# Designing a minibinder against Halococcus DSBA oxidoreductase

Target, DSBA oxidoreductase from Halococcus: MSERENTLVEYADYSCPFCYLAHRSLEQYRRTRDDALTVDWRPFDLRNEKRGPDGEIDDEADKGYPTEVEQRIGQLRTKFDADEMLSLDEVPKVDSLNAQVVSAYIRNEYPDQWAEVNAAIFDTLWEDGRDISDGGVLAEIAADAGVDRDETYDAIADDERRSQLFERFERARRDGVSDVPTFVVDGRTTTGVLSPEEIERFVSDP

Starting binder: MSSFLDFMRELIDELDLSEEELDEAENFYFSVLNIYVENGPSPEETFALARAQIERMSDPSIKEILTDLLDEAEEFERSQ

Structure prediction before any mutation:
Amino acid sequence: MSERENTLVEYADYSCPFCYLAHRSLEQYRRTRDDALTVDWRPFDLRNEKRGPDGEIDDEADKGYPTEVEQRIGQLRTKFDADEMLSLDEVPKVDSLNAQVVSAYIRNEYPDQWAEVNAAIFDTLWEDGRDISDGGVLAEIAADAGVDRDETYDAIADDERRSQLFERFERARRDGVSDVPTFVVDGRTTTGVLSPEEIERFVSDP
Amino acid sequence: MSSFLDFMRELIDELDLSEEELDEAENFYFSVLNIYVENGPSPEETFALARAQIERMSDPSIKEILTDLLDEAEEFERSQ
């Protein structure tokens, strides 16, 4: 007999506006559950194809989004009552690598604080328009959750942690993930922003 | 925008899809757009990645609809 799943795999990148909206939808869904839902967060590098051999993203002249993406984000902002979300032209298009490193560090070393930090990273970029590639910004986020600032700076500076993160990005591609957000439950996969009702159906379908 | 993306958009608008089917087609359309525009692969690489995405889905009727949609977009691209 199939049961509703208590663990959801999520491939995501903080730099993706659809991932921010999926995060909002998932928070709404959690409020409807009578049991806990654990998110197995899997980092994904949305801008992988824009990285040079040194791992740095080339500075691009075009910092904008296609008009169709702006229109779809606007529709989803209305659908999810996400008035806090800035317009795409108000948010810097920055490398999320440092944010992903800090997120992974906190998930491993401070798992009880991870959900708070994860939400704060999304909100800092998409609601406040602040640069989440900045170590000082990330240290502030972590400090608000009780993690010493020096631990955050040390994590960002650690080349081994950066290498481990790139290995996880490679693993996501080997798992067949080509876009985010991507959700996996019991081997079943779906990509795109889901409503709370759609999330319920996804986690409940045996 | 790429002409195969415009073609996909038009097909979705013309199909008589249920509410659930339309939601799935919309998500898929924006996934293909995001793969092609943000990740920067060729059209050929985009189609291959999108097919892999369909293969991992569980609903056979949705997989059939999205496969047909992608086949038409790929044929349109080759005809250009």
């Amino acid at each position: 007999m199939s049961e509703r799943e208590n663990t959801l795999v999520e491939y995501a990148d903080y730099s993706c506006p659809f991932c921010y909206l999926a995060h909002r939808s998932l928070e709404q869904y959690r409020r409807t559950r009578d049991d806990a839902l654990t998110v197995d967060w899997r980092p994904f590098d949305l801008r992988n194809e824009k990285r040079g051999p040194d791992g740095e993203i080339d500075d691009e002249a075009d910092k904008g989004y296609p008009t169709e993406v702006e229109q779809r984000i606007g529709q989803l902002r209305t659908k999810f009552d996400a008035d806090e979300m800035l317009s795409l032209d108000e948010v810097p298009k920055v490398d999320s690598l440092n944010a992903q490193v800090v997120s992974a560090y906190i998930r491993n070393e401070y798992p009880d604080q991870w959900a708070e930090v994860n939400a704060a990273i999304f909100d800092t970029l998409w609601e406040d328009g602040r640069d989440i590639s900045d170590g000082g910004v990330l240290a502030e986020i972590a400090a608000d959750a009780g993690v010493d600032r020096d631990e955050t700076y040390d994590a960002i500076a650690d080349d081994e942690r950066r290498s481990q993160l790139f290995e996880r990005f490679e693993r996501a591609r080997r798992d067949g993930v080509s876009d985010v957000p991507t959700f996996v439950v019991d081997g079943r996969t779906t990509t795109g922003v889901l409503s709370p009702e759609e999330i319920e159906r996804f986690v409940s379908d045996p | 925008m790429s002409s195969f993306l415009d073609f996909m958009r038009e097909l979705i608008d013309e199909l008589d899809l249920s509410e659930e089917e339309l939601d799935e087609a919309e998500n898929f359309y924006f996934s293909v757009l995001n793969i092609y525009v943000e990740n920067g692969p060729s059209p050929e690489e985009t189609f291959a990645l999108a097919r892999a995405q369909i293969e991992r889905m569980s609903d056979p009727s949705i997989k059939e609809i999205l496969t047909d949609l992608l086949d038409e977009a790929e044929e349109f691209e080759r005809s250009q």

All structures and binding outcomes here are in silico predictions, not measurements.

## Trial 1: E24M

E24M was predicted to improve binding greatly. On the binder's second helix, E24 had only grazed the target's T190, whereas methionine also reached lightly to L194 and E198. The binder's D23 and F30 gained contacts with target E198 and V69, respectively, while its V37 left P66. Methionine probably suited the site because it removed a negative charge near E198 and offered L194 a nonpolar neighbor. This variant became the template, the design on which further mutations were made.

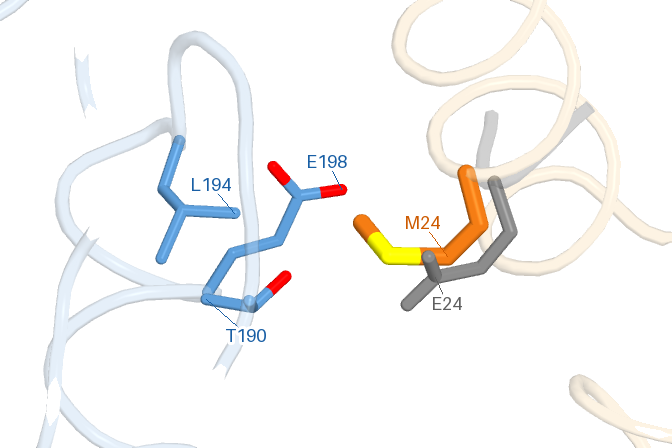
E24M beside target T190, L194 and E198, with the old side chain in gray, the new one in orange and target residues in blue. The close-ups each come from a single predicted structure, whose polar contacts are dashed; some don't hold up in repeat predictions, and the text doesn't count them.

## Trial 2: N39Q

Compared with the template, the N39Q variant was expected to bind more weakly. N39, on helix 2, had rested against the target's E49. The longer glutamine lay against L46 instead and hydrogen-bonded to R173 and the S178 backbone. Binder E20 gained a salt bridge to target R201, and V37 regained P66, but F30 lost V69. These mostly favorable-looking contacts did not explain the decline, and the template was kept.

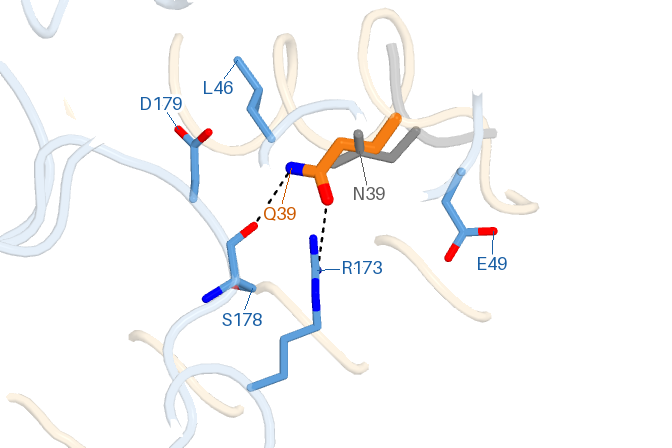
N39Q with target L46, E49, R173, S178 and D179.

## Trial 3: F30W/I35H/S58T

F30W/I35H/S58T sharply reduced predicted affinity. In the template, F30 on helix 2 had nestled among the target's F18, E68, V69 and R72. I35, on the same helix, had touched target S178, and the loop residue S58 had touched R188. The variant could not be placed reliably on the target, so no single mutation could be blamed. The template stayed.

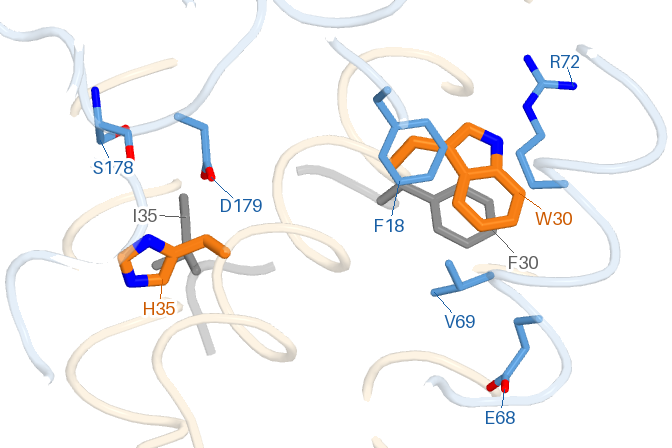
F30W and I35H with target F18, E68, V69, R72, S178 and D179.

## Trial 4: E20F/E38F/N39Q

The predicted outcome of E20F/E38F/N39Q, all on helix 2, was a gain in binding. E20 had been at the fringe of the target's R201, while F20 lay against both E198 and R201. E38 had formed a salt bridge with target K93 but sat near the like-charged D62, and F38 traded both for contact with Y65. Q39 again bonded to target R173 and the S178 backbone, and binder M24 settled against L194.

Since N39Q alone had been unfavorable, the gain plausibly came from one or both phenylalanines, which replaced acids near acidic target residues with broad nonpolar surfaces. Neither was tested alone. All three mutations entered the template.

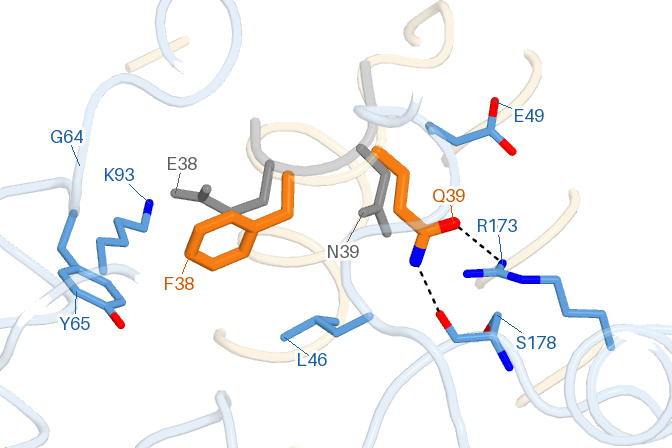
E38F and N39Q with target L46, E49, G64, Y65, K93, R173 and S178.

## Trial 5: N34S/P41F

With N34S/P41F, the binder was predicted to hold the target more tightly. On helix 2, N34 had leaned against the target's D179, and the smaller serine hydrogen-bonded to it. In the following loop, P41 had made no lasting contact, and phenylalanine only brushed target R173. Binder L33 gained contacts with target P66 and E68, and F38 with L46. The helix may have seated more closely, though the two mutations' contributions could not be separated. Both were carried forward.

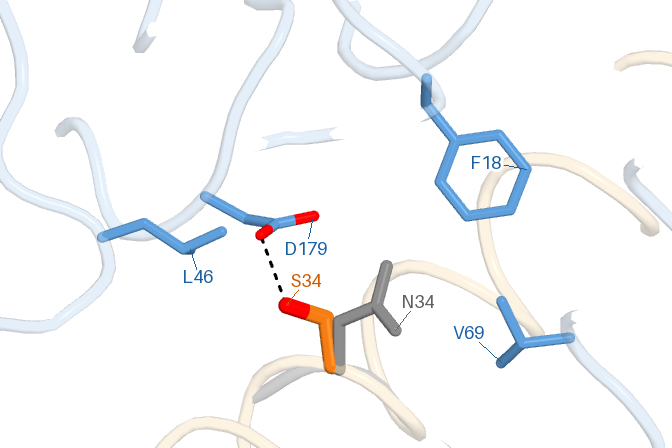
N34S with target F18, L46, V69 and D179.

## Trial 6: L33P/F38W/S58N

With L33P/F38W/S58N, binding was expected to fall far below the template's. L33 had covered the target's P66, E68 and V69. F38 had fitted among target L46, R47, K50 and Y65, with a backbone hydrogen bond to K50, and S58 had met R188. No dependable binding mode emerged for the variant. Proline probably disrupted helix 2, since it cannot donate a backbone hydrogen bond, but the bulkier tryptophan or the loop change could also have contributed. The template was retained.

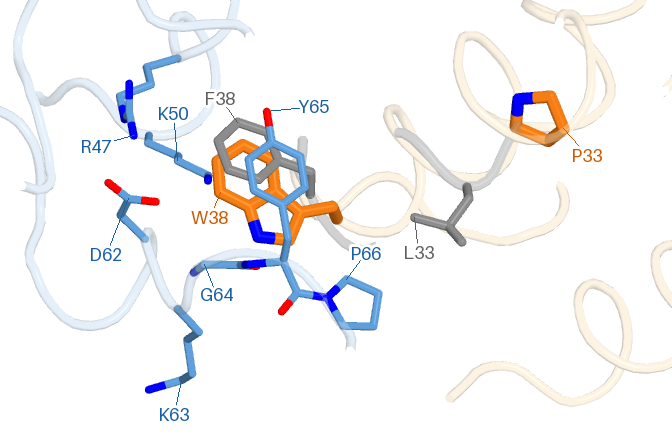
F38W and L33P, with the variant laid onto the earlier design's pose, beside target R47, K50, D62, K63, G64, Y65 and P66.

## Trial 7: F20Y/L66R

F20Y/L66R was probably a wash for predicted binding. Tyrosine kept the ring's contacts with the target's E198 and R201, suggesting that the added hydroxyl mattered little. On binder helix 4, L66 had made no consistent contact, and arginine just reached target T191. Binder L33 lost target V69, and D59 lost its salt bridge to R201, without an evident net cost. Neither mutation was adopted.

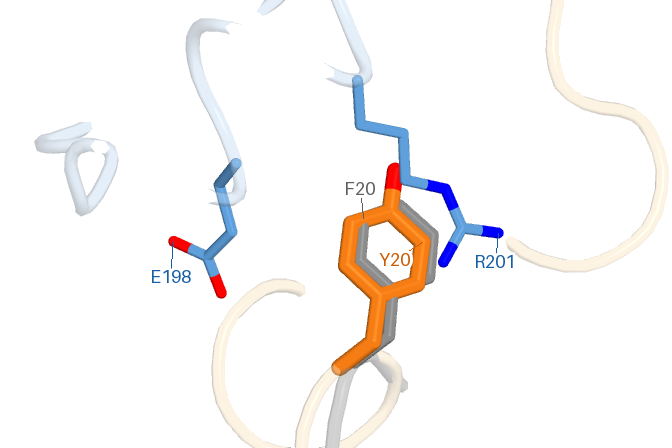
F20Y with target E198 and R201.

## Trial 8: R56M

The R56M variant was expected to bind about as tightly as the template. R56, on helix 3, had lain along the target's G176 and T189 and hydrogen-bonded to the G176 backbone. Methionine preserved the packing without the bond, implying that neither that bond nor the positive charge was essential. The template kept R56.

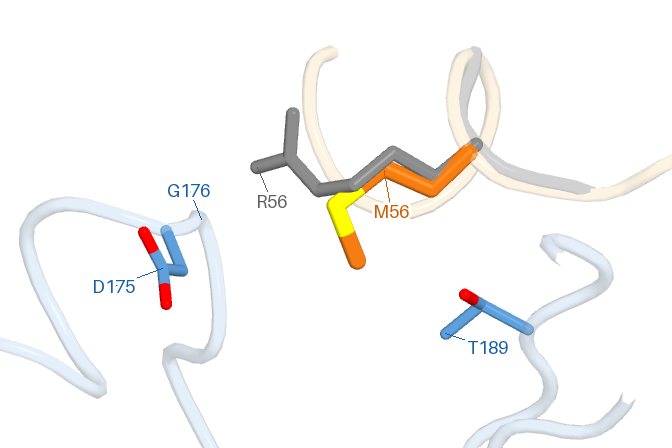
R56M with target D175, G176 and T189.

## Trial 9: E26D/S31G/F38H

E26D/S31G/F38H, all on helix 2, markedly lowered predicted affinity. The binder shifted on the target. D26 kept E26's contact with target R72 and added a salt bridge, but G31 lost serine's hydrogen bond to D179 and only skimmed F18 and D179. H38 left the phenylalanine's site for target K63, Y65 and P66, bonding to the K63 backbone.

Binder S34, I35 and Q39 found new partners in target E68, Y65 and the G64 backbone, respectively, while L33 lost P66, E68 and V69. The new contacts apparently could not replace the lost nonpolar packing, and glycine may have loosened the helix. The template was unchanged.

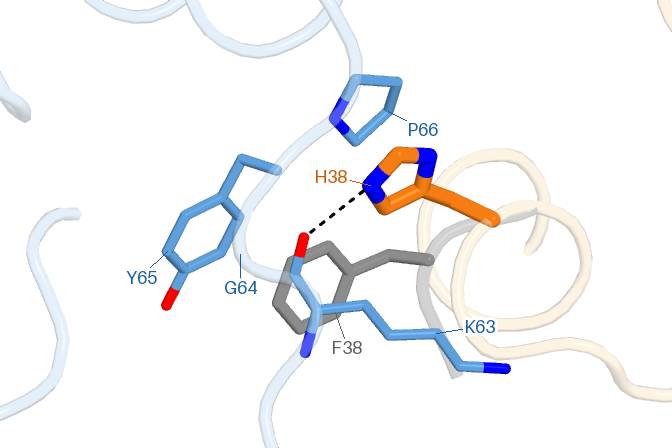
F38H, with the old binder laid onto the new pose, beside target K63, G64, Y65 and P66.

## Trial 10: F41K

F41K brought no real change in predicted binding. The loop phenylalanine had made only glancing contact with the target's R173. Lysine formed a salt bridge with target E49 but also brought its positive charge near R173, and binder L33 lost V69. These effects may have cancelled, or the position may simply have contributed little. F41 remained.

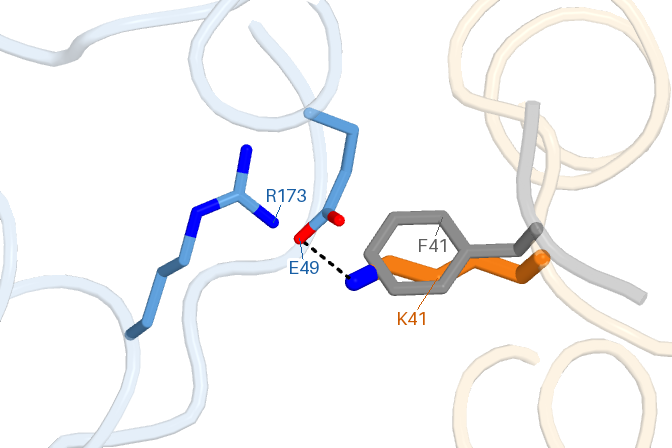
F41K with target E49 and R173.

## Trial 11: N27R/Q39R/R56E

The N27R/Q39R/R56E variant was predicted to bind much more loosely. N27, on helix 2, had sat against the target's G192 and bonded to the V193 backbone. Q39 had touched target L46 and bonded to R173, D179 and the S178 backbone, while R56 had lain along G176 and T189. The variant had no trustworthy placement. Arginine may have been too large at 27 or been repelled by target R173 at 39, and E56 may have been unwelcome near target D175. None was isolated, and the template stood.

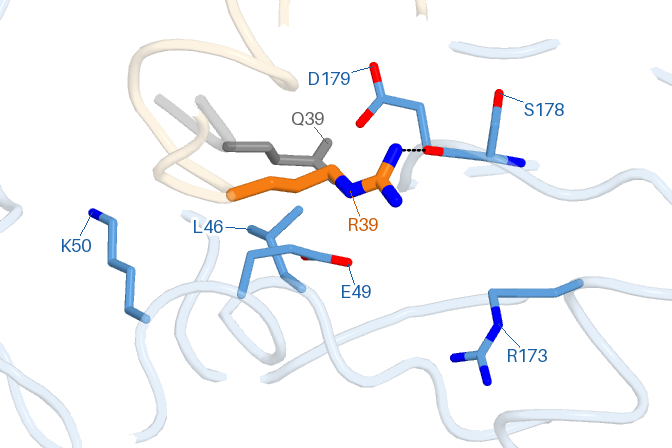
Q39R with target L46, E49, K50, R173, S178 and D179.

## Trial 12: M24D/S31P/R56K

M24D/S31P/R56K was expected to decrease binding steeply. In the template, M24 had contacted the target's L194, S31 had bonded to D179, and R56 had met G176 and T189. How the variant would sit was left unresolved. Restoring an acid at 24 and placing proline within helix 2 were the likelier causes, since position 56 had already tolerated methionine. The mutations were dropped.

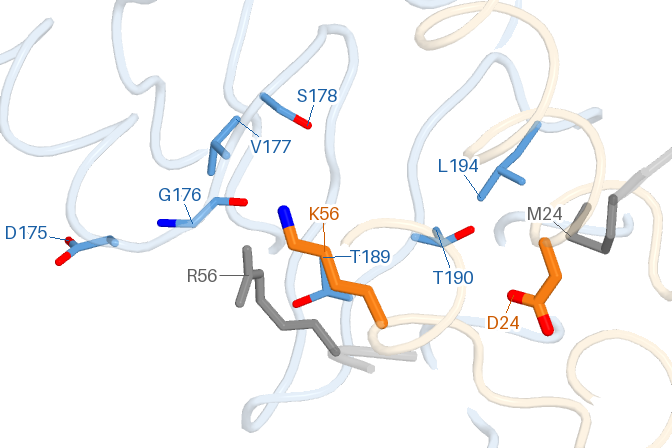
R56K and M24D, with the variant laid onto the earlier design's pose, beside target D175, G176, V177, S178, T189, T190 and L194.

## Trial 13: S34D

S34D left predicted binding essentially even. Serine's hydrogen bond to the target's D179 gave way to an aspartate bond to Y65, and binder I35 gained contact with D179. D34 also pressed against the like-charged D179, so the new contacts may have offset some repulsion. S34 was kept.

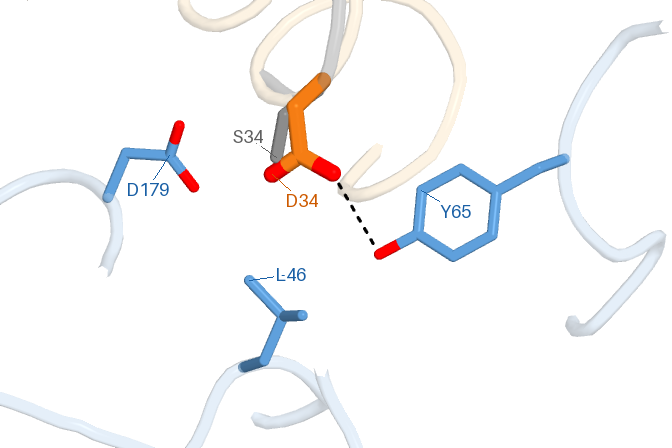
S34D with target L46, Y65 and D179.

## Trial 14: F20Y/V37S

The F20Y/V37S variant was expected to match the template's binding. Y20 again rested against the target's E198 and R201. On helix 2, serine gave up V37's contact with target P66, suggesting that this contact was dispensable. Neither mutation was carried forward.

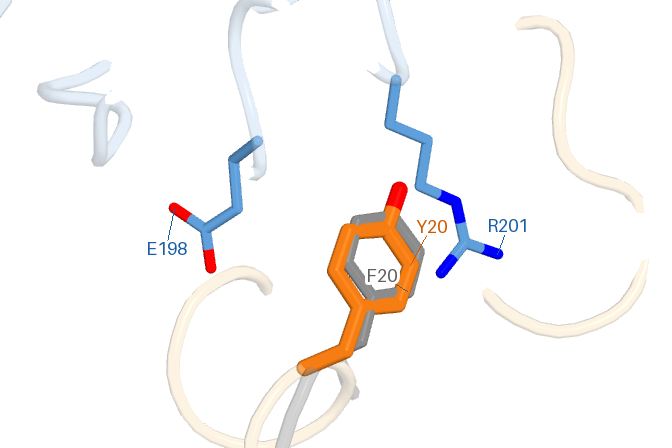
F20Y with target E198 and R201.

## Trial 15: F30W

F30W was predicted to be affinity-neutral. Like phenylalanine, tryptophan lay against the target's E68, V69 and R72, although binder E26 lost R72 and Y29 lost its packing and hydrogen bond with E68. The site evidently accepted a larger ring. This pointed to I35H, S58T or the combination as the problem in trial 3, though that trial used an earlier template. F30 stayed.

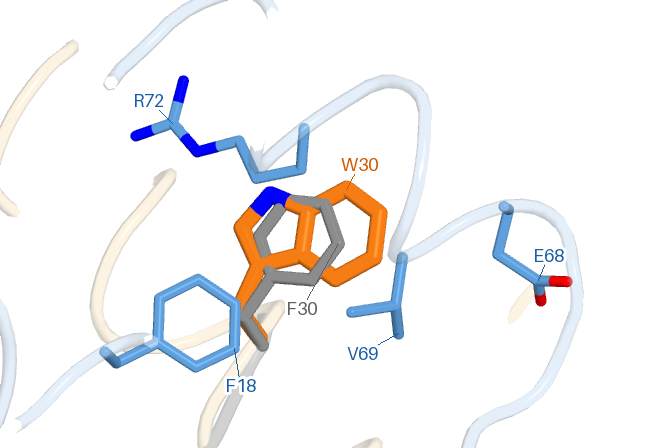
F30W with target F18, E68, V69 and R72.

## Final design

The best design came from trial 5 and carried E20F/E24M/N34S/E38F/N39Q/P41F. It had a confidently modelled interface and was predicted to bind far better than the starting binder.

Final sequence: MSSFLDFMRELIDELDLSEFELDMAENFYFSVLSIYVFQGFSPEETFALARAQIERMSDPSIKEILTDLLDEAEEFERSQ

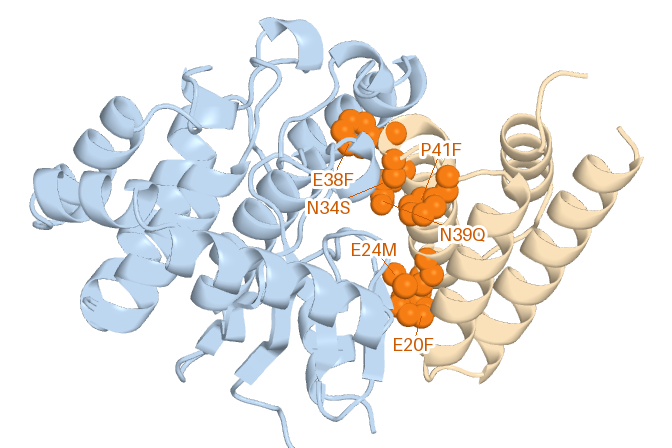
The final complex, with the target in pale blue, the binder in pale orange and side chains that differ from the start as orange spheres.

## What the target wants

The predictions favor an intact helix 2 with nonpolar side chains along its contact face. The clearest preference was methionine over glutamate at binder position 24, beside target L194. Favored designs also had an aromatic ring at 20 against E198 and R201, another at 30 against E68, V69 and R72, leucine at 33 over P66, E68 and V69, and phenylalanine at 38 among L46, R47, K50 and Y65.

Polar binder residues completed the modelled interface, with N27 bonding to the target's V193 backbone and S31, S34 and Q39 to D179, although Q39 was unfavorable when introduced alone. Helix 3 added contacts near target G176, S178, T189 and T191. Binder positions 34, 37, 41 and 56 each tolerated a change in chemistry.

The predictions argue against an acid at 24. Less certainly, because these changes came in groups, they also disfavor proline or glycine within helix 2, arginine at 27 or 39, and histidine or tryptophan at 38. Extra hydrogen bonds and salt bridges did not by themselves improve predicted binding.